# Tuning a nanobody against acylphosphatase

The surface this nanobody covers on bacterial acylphosphatase combines a glycine-rich loop, a helix bearing arginine and tyrosine side chains, and neighbouring strands and loops, including the end of the chain. Every structure and binding outcome described here comes from computational prediction, with nothing measured.

Target sequence: MKRAEIIVNGLVQGVGFRYYVLRHAQKLGLKGYVKNLFSGEVLTVVEGEEYKIEELFNLIKIGPPMSDVKNAFIKWFEPKNEFTKFEIRY

Starting nanobody: QVQLVESGGGMVQPGGSLRLSCAASGFTFSDYEMSWVRRAPGKGPEWVSTINAFGDITSYADSVKGRFTISRDNAKNTLYLQMNSLKPEDTALYYCTAEKEIYDELVYDYGFYWGQGTQVTVSS

Structure prediction before any mutation:
């Protein structure tokens, strides 16, 4: 069990990015949330198995068809077990 | 049938102003987060601004902060972009996009839409 925070920039808002992350995280059985930041970035906070988080990160670096992910950052943390589902936050 | 139709583009000198509109139909406009995206000649698409469904939370790319204002009128199903102090670098095809504010079982009908774009040209 691991926790990660992922930030992407580029053309990542207005392109269906949050739904893309939601769908993939749910299929991977990961918990957490994704949200748009005021900076134009998208933040993903996720808990689960490390290799599944790594797979989600690889999918996030690709993004949905209309996106253009310029940079992606991941930071690892100790899990807090605070999530029961994966959701979009505002 | 969903439509997003941008208008208000045109030619303007540096320092000028334009107001873009995006008329929406075929979906419940007030449920959608709206964004402006632009594509300049020889460049990839660039996010410009986003406004939440209610219209009270806005965000802007650093390159346009203080010069552009996004707004919406949910009664008229219309999104706006007020563009002031225009620069040659703002020359682009401007698109509006709509993304449903999606949550669990209430919104399995995910929607994401783009318009055709309106051209803005800033030159002397």
């Amino acid at each position: 069990m691991k926790r990660a925070e992922i930030i992407v920039n580029g053309l990542v808002q207005g392109v269906g990015f949050r739904y893309y992350v939601l769908r993939h995280a749910q299929k991977l059985g990961l918990k957490g949330y994704v949200k748009n930041l005021f900076s134009g970035e998208v933040l993903t906070v996720v808990e689960g198995e490390e290799y599944k988080i790594e797979e989600l990160f690889n999918l996030i670096k690709i993004g949905p068809p209309m996106s253009d992910v310029k940079n992606a950052f991941i930071k690892w943390f100790e899990p807090k077990n605070e999530f029961t589902k994966f959701e979009i936050r505002y | 049938q969903v439509q997003l139709v941008e208008s208000g583009g045109g030619m303007v000198q540096p320092g000028g102003s334009l107001r873009l509109s995006c008329a929406a139909s075929g979906f419940t406009f007030s449920d959608y987060e709206m964004s402006w995206v632009r594509r300049a000649p020889g460049k990839g698409p660039e996010w410009v601004s986003t406004i939440n469904a209610f219209g009270d939370i806005t965000s802007y790319a650093d390159s346009v902060k203080g010069r552009f204002t996004i707004s919406r009128d949910n009664a008229k199903n219309t999104l706006y972009l007020q563009m002031n102090s225009l620069k040659p670098e703002d020359t682009a095809l401007y698109y509006c996009t709509a993304e449903k504010e999606i949550y669990d079982e209430l919104v399995y009908d995910y929607g994401f839409y783009w318009g055709q774009g309106t051209q803005v040209t800033v030159s002397s």

Residues are numbered sequentially along each chain, not by an antibody scheme. Each mutant makes one or two swaps in the baseline, the best binder so far, and is compared with it.

## 1. E33Q

Glu33, in the binder's CDR1, loses its charge. Its contacts are unknown because the starting design cannot be placed reliably on the target. The swap is predicted to be harmful and is dropped. The mutant's placement is also uncertain, so contacts offer no explanation.

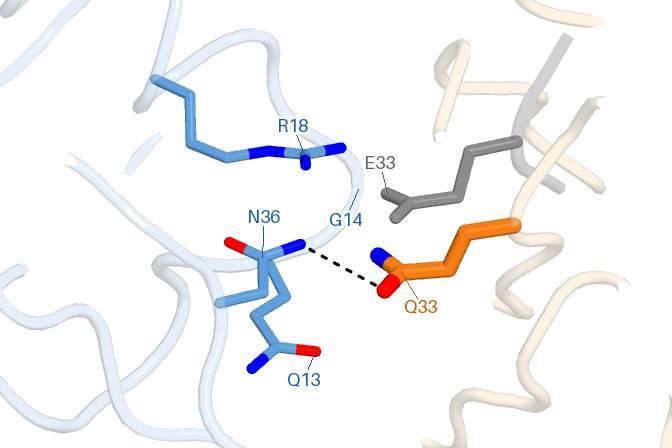
E33Q, with the old side chain gray, the new one orange, and target residues Gln13, Gly14, Arg18 and Asn36 blue. Only one of the repeated predictions is pictured each time, with dashes for its possible hydrogen bonds; the discussion ignores those that don't recur across predictions.

## 2. S59Y

Ser59 in CDR2, likewise without assignable contacts, becomes a bulky tyrosine. The score is about level, and the baseline stays. There is still no dependable binding mode to interpret.

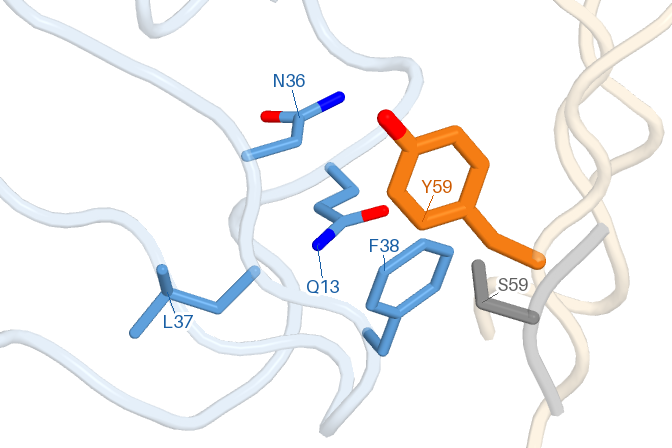
S59Y with target residues Gln13, Asn36, Leu37 and Phe38.

## 3. E105D

This swap shortens CDR3's Glu105, whose partners are unknown, by one methylene while keeping its charge. The predicted gain is large, and the mutant becomes the baseline. The binder now has a credible pose, although Asp105 makes no consistent target contact in it. The shorter side chain may favor a useful loop shape.

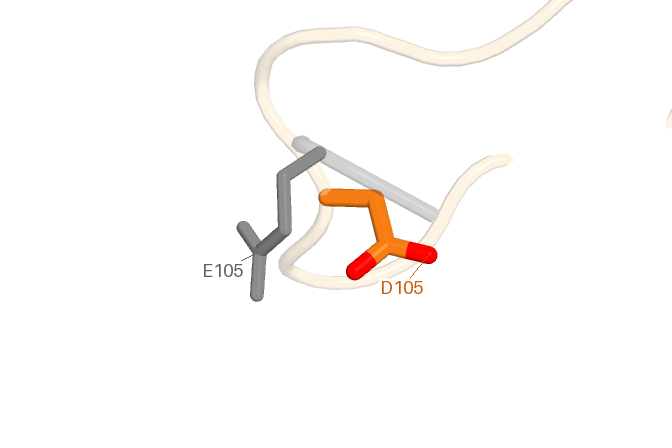
E105D, with no target residue close enough to draw.

## 4. L106D

Leu106 in CDR3, which has no regular target partner, becomes aspartate. The mutant is predicted to bind far worse and is discarded. Asp106 finds no partner either, while binder Ile102 loses its packing against target Tyr19 and Ile88 and its backbone hydrogen bond to target Tyr90. In this sequence context, the swap seems to disturb the loop.

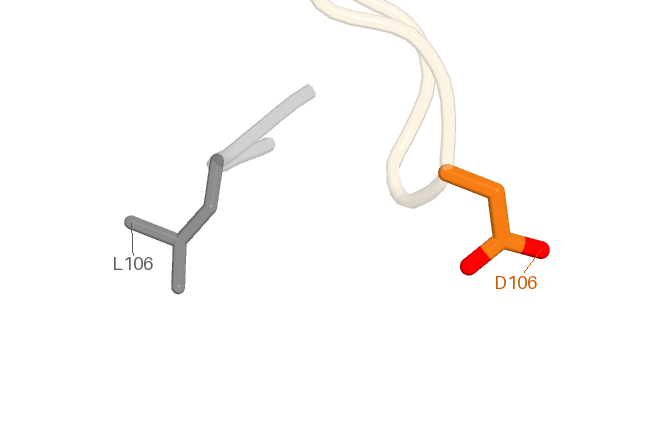
L106D, with the old binder laid onto the new pose and no target residue near enough to draw.

## 5. Y103F

CDR3's Tyr103 rests against target Tyr90, and phenylalanine removes only its hydroxyl. This is predicted to be very damaging, so tyrosine stays. The pose becomes uncertain. The hydroxyl may support the loop's shape, but no target contact shows this.

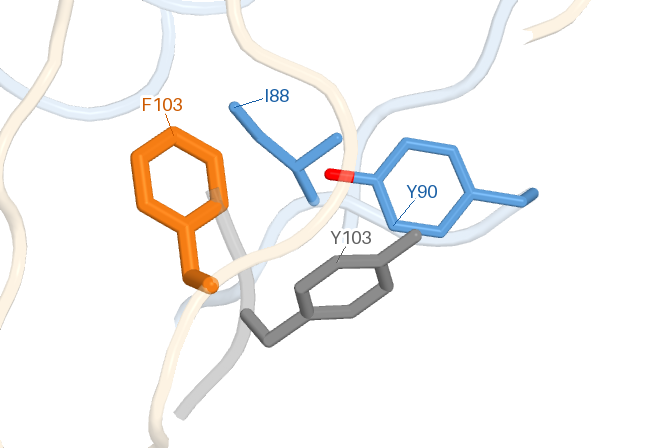
Y103F with target residues Ile88 and Tyr90.

## 6. E33Y

Tyrosine replaces binder Glu33, which now forms a salt bridge with target Arg18 and a hydrogen bond to target Asn36. A large predicted loss rules the swap out. No reliable pose remains, plausibly because a bulky neutral ring cannot replace an acid paired with arginine.

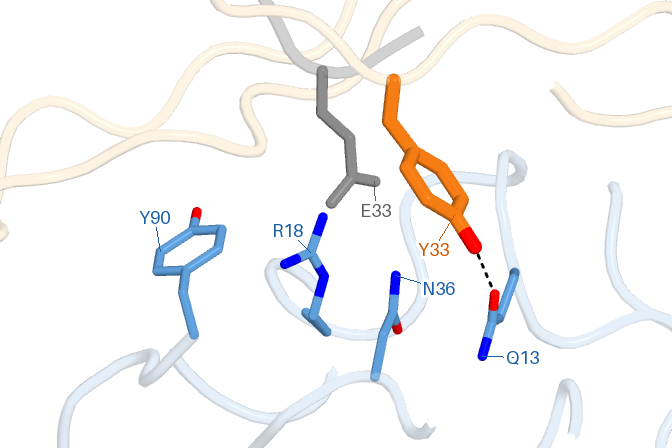
E33Y with target residues Gln13, Arg18, Asn36 and Tyr90.

## 7. F54R

Phe54 in CDR2 makes no lasting target contact and is changed to arginine. The mutant is superior by the score and becomes the baseline. Arg54 has no steady partner either, but binder Phe112 gains packing against target Met66. Any benefit therefore looks indirect.

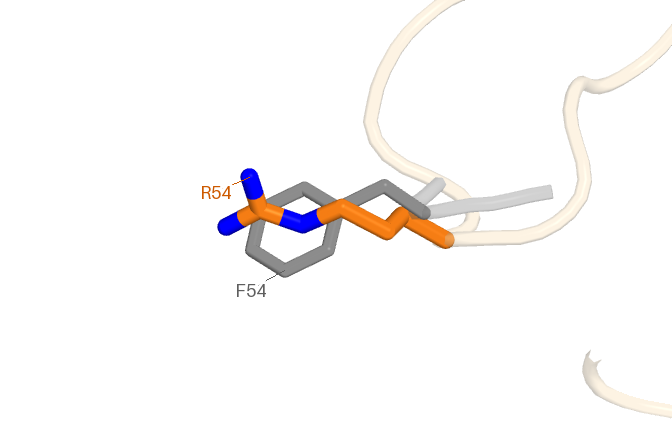
F54R, with no target residue within drawing distance.

## 8. D104E and Y110V

In CDR3, Asp104, which grazes target Lys85, lengthens to glutamate, and Tyr110, which lies against target Tyr19, shrinks to valine. Together they are predicted to be very harmful, and neither is kept. The binder loses its defined placement. Removing an aromatic partner for Tyr19 could be responsible, but this mutant cannot separate the swaps.

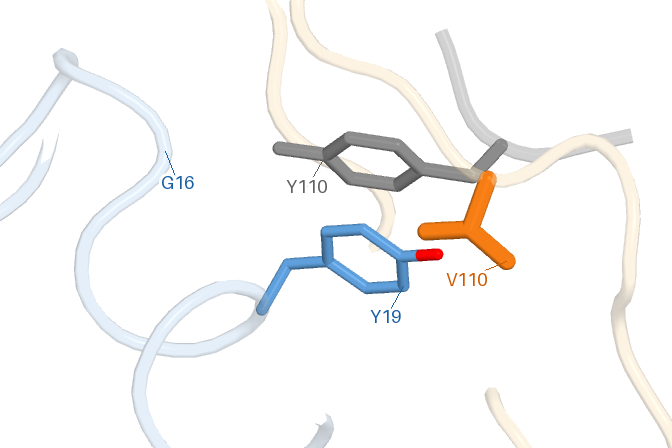
Y110V with target residues Gly16 and Tyr19.

## 9. E33Q and Y110D

Binder Glu33, paired with target Arg18, becomes glutamine, while Tyr110, against target Tyr19, becomes aspartate. The result is far inferior by the score, and the baseline holds.

Gln33 hydrogen-bonds to target Arg18 and Asn36, but Asp110 hardly reaches Tyr19, and the pose shifts. Binder Thr97 and Lys100 gain packing against target Met66 and Tyr19, respectively, and binder Glu99 hydrogen-bonds to the Arg18 backbone. Meanwhile, binder Val37 leaves target Leu11, and binder Ile57 and Ser59 leave target Phe38. The new contacts apparently cannot repay the lost salt bridge and packing, though neither swap can be blamed alone.

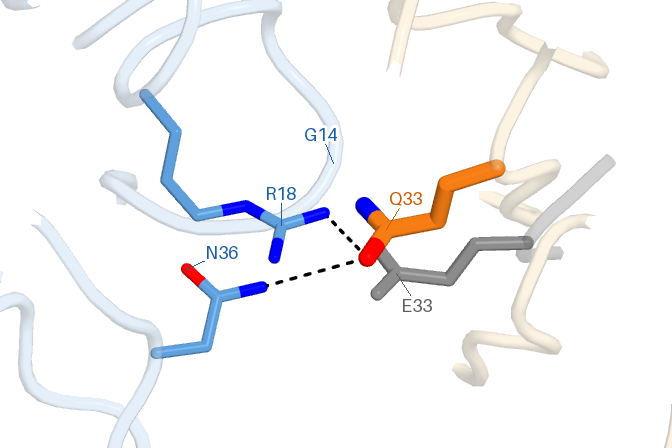
E33Q with target residues Gly14, Arg18 and Asn36.

## 10. T50L and E99Q

Thr50 in CDR2 only brushes target Gln13. Glu99 in CDR3 sits against target Gly16, hydrogen-bonds to its backbone and forms a salt bridge with target Arg18. Changing them to leucine and glutamine brings a large predicted loss, so both swaps are dropped. The pose is no longer trustworthy, which could reflect added bulk, lost charge or both.

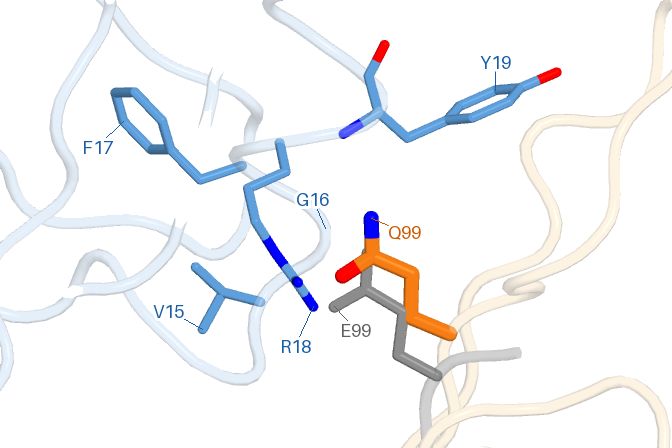
E99Q with target residues Val15 through Tyr19.

## 11. Y108S

CDR3's Tyr108, with no persistent target contact, shrinks to serine. The swap is predicted to be harmless but no improvement, and is not carried forward. Ser108 also lacks a partner, suggesting that the interface does not need this ring.

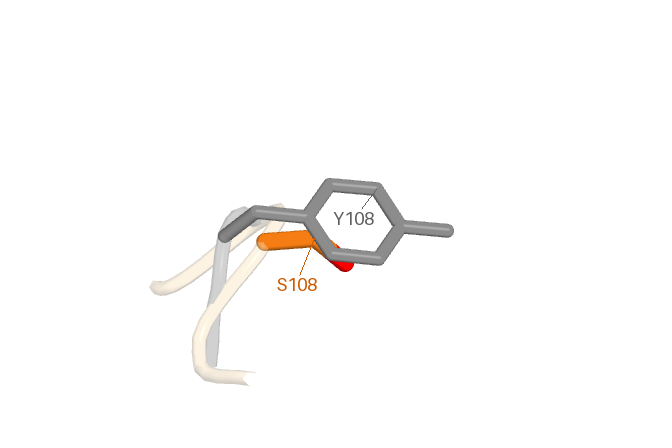
Y108S, with no target residue near enough to show.

## 12. E99Q

Binder Glu99, which engages target Gly16 and Arg18, now becomes glutamine on its own. The mutant is predicted to bind far worse and is set aside. It has no reliable pose, so this swap can do the damage without T50L. Since glutamine is nearly the same size, the likely requirement is the carboxylate, which can both accept a backbone hydrogen bond and pair with arginine.

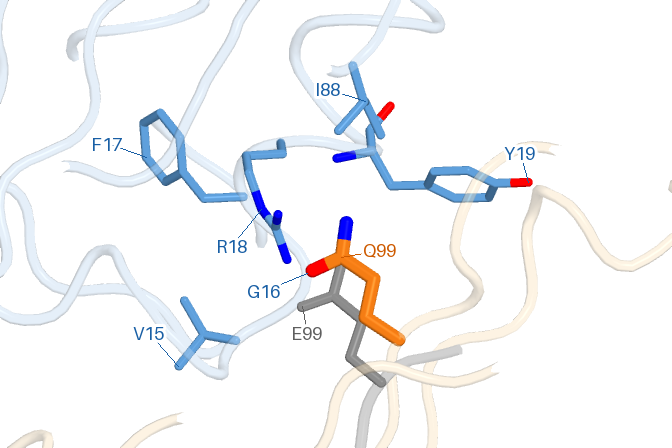
E99Q with target residues Val15 through Tyr19 and Ile88.

## 13. T97K and E99Y

Thr97 in CDR3 nestles against target Gly14 and hydrogen-bonds to its backbone. It becomes lysine, while Glu99, the partner of target Gly16 and Arg18, becomes tyrosine. The pair is predicted to be severely damaging and is rejected. No clear pose survives. Losing the acid may be explanation enough, so lysine's own effect is unknown.

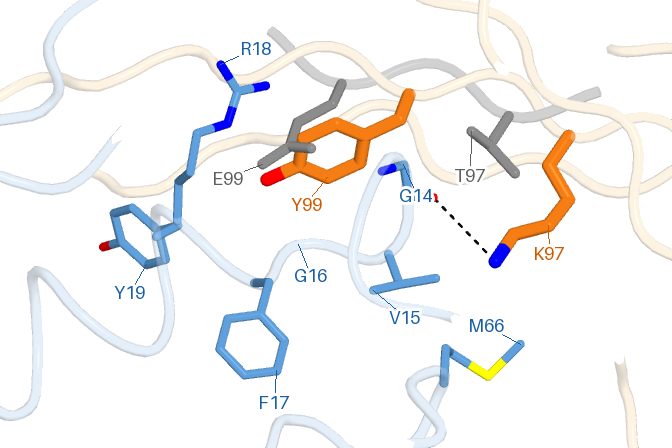
T97K and E99Y with target residues Gly14 through Tyr19 and Met66.

## 14. Y103T and L106D

Neither Tyr103 nor Leu106 holds a steady target contact in the current baseline. Replacing these CDR3 residues with threonine and aspartate is predicted to be advantageous, and both swaps enter the baseline. The new side chains also lack regular partners, so contacts do not explain the gain. L106D was a large predicted loss earlier, which suggests that its effect depends on context: Thr103 and Arg54 now accompany it.

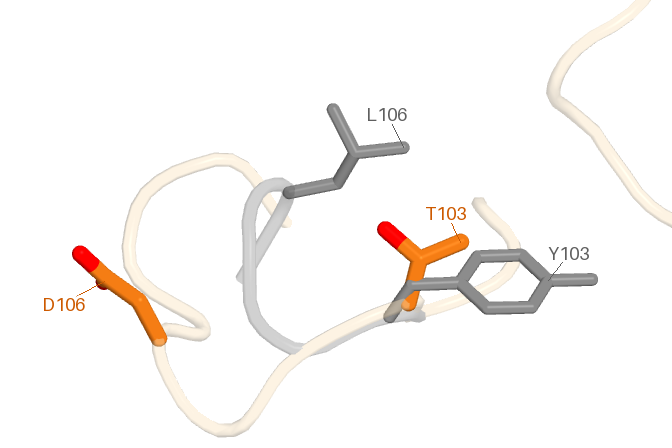
Y103T and L106D, with no target residue close enough to draw.

## 15. I102W

CDR3's Ile102 leans on target Tyr19 and makes a backbone hydrogen bond to target Tyr90. With tryptophan there, the mutant is inferior by the score, so isoleucine stays.

Trp102 keeps the hydrogen bond and touches target Tyr19, Leu22, Glu87, Ile88 and Tyr90. Binder Asp104 gains a salt bridge with target Lys85 but also approaches the negatively charged Glu87. That repulsion, or strain from fitting the large ring, may outweigh the extra packing.

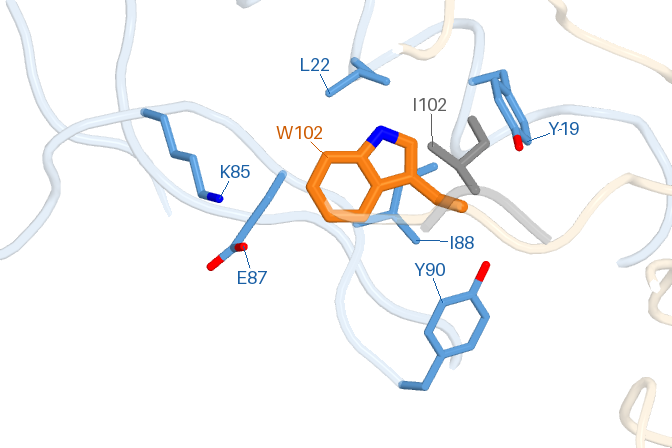
I102W with target residues Tyr19, Leu22, Lys85, Glu87, Ile88 and Tyr90.

## 16. Y110A

Binder Tyr110, packed against target Tyr19, is trimmed to alanine. The predicted loss is large, and the baseline is unchanged. Ala110 still touches Tyr19, and binder Glu33 gains a hydrogen bond to target Asn36. A methyl group probably covers too little surface to stand in for the ring.

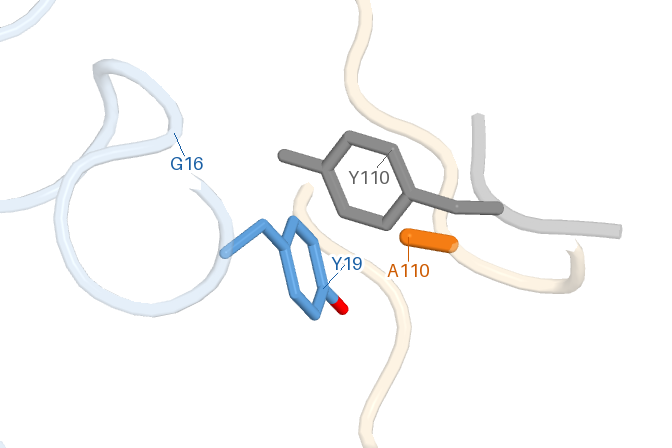
Y110A with target residues Gly16 and Tyr19.

## 17. Y110V

Valine now replaces binder Tyr110 beside target Tyr19, with no accompanying swap. It is predicted to be very harmful and is not kept. Val110 maintains the Tyr19 contact, and binder Glu33, Trp47 and Thr50 gain contacts with target Asn36, Ser39 and Gln13, respectively. However, binder Phe112 loses target Met66. As with alanine, merely touching Tyr19 seems a poor substitute for tyrosine's broad face.

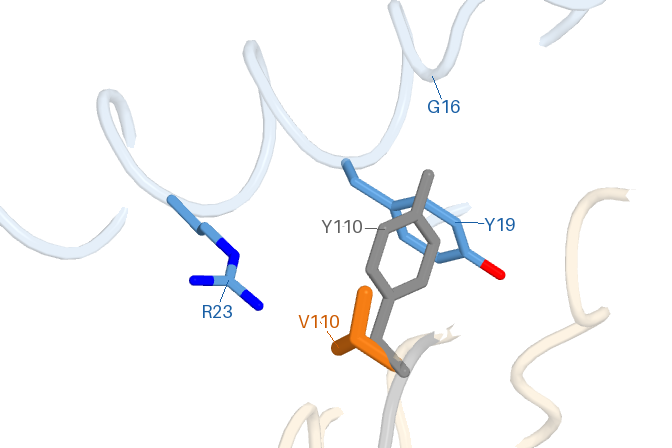
Y110V with target residues Gly16, Tyr19 and Arg23.

## What this target wants from a binder

The best design is mutant 14, carrying F54R, Y103T, E105D and L106D. It is predicted to bind far better than the start, with moderate confidence in the modelled interface.

Final nanobody: QVQLVESGGGMVQPGGSLRLSCAASGFTFSDYEMSWVRRAPGKGPEWVSTINARGDITSYADSVKGRFTISRDNAKNTLYLQMNSLKPEDTALYYCTAEKEITDDDVYDYGFYWGQGTQVTVSS

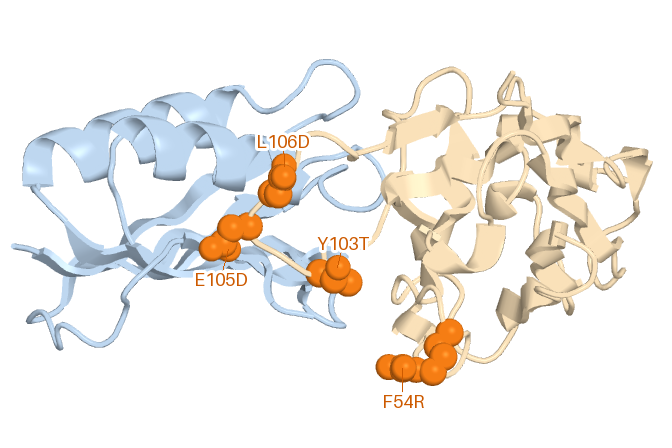
The final complex, with the target pale blue, the binder pale orange and side chains that differ from the start as orange spheres.

The predictions favor acids at binder positions 33 and 99, both paired with target Arg18, with the cleanest evidence for Glu99. Around target Tyr19, they favor tyrosine at binder position 110 and isoleucine over tryptophan at 102, with binder Val107 also packing there. At the target's chain end, Tyr90 meets binder Glu101 and the Ile102 backbone. Aspartate is preferred to glutamate at binder position 105, and in the final model it forms a salt bridge with target Lys85.

Other modelled contacts are less tested. Binder Thr97 and Phe112 cover the target's glycine-rich loop, and binder Phe112 and Trp114 meet target Met66. Framework Val37 and Pro45 lie against target Leu11, framework Trp47 against target Gln13 and Gly40, and CDR2's Ile57 and Ser59 against target Phe38.

The predictions argue against neutralizing the acids facing Arg18, shrinking binder Tyr110 or assuming that more contacts mean a better design. They favor keeping that core while placing polar or charged residues at binder positions 54, 103 and 106, with the last two judged as a pair.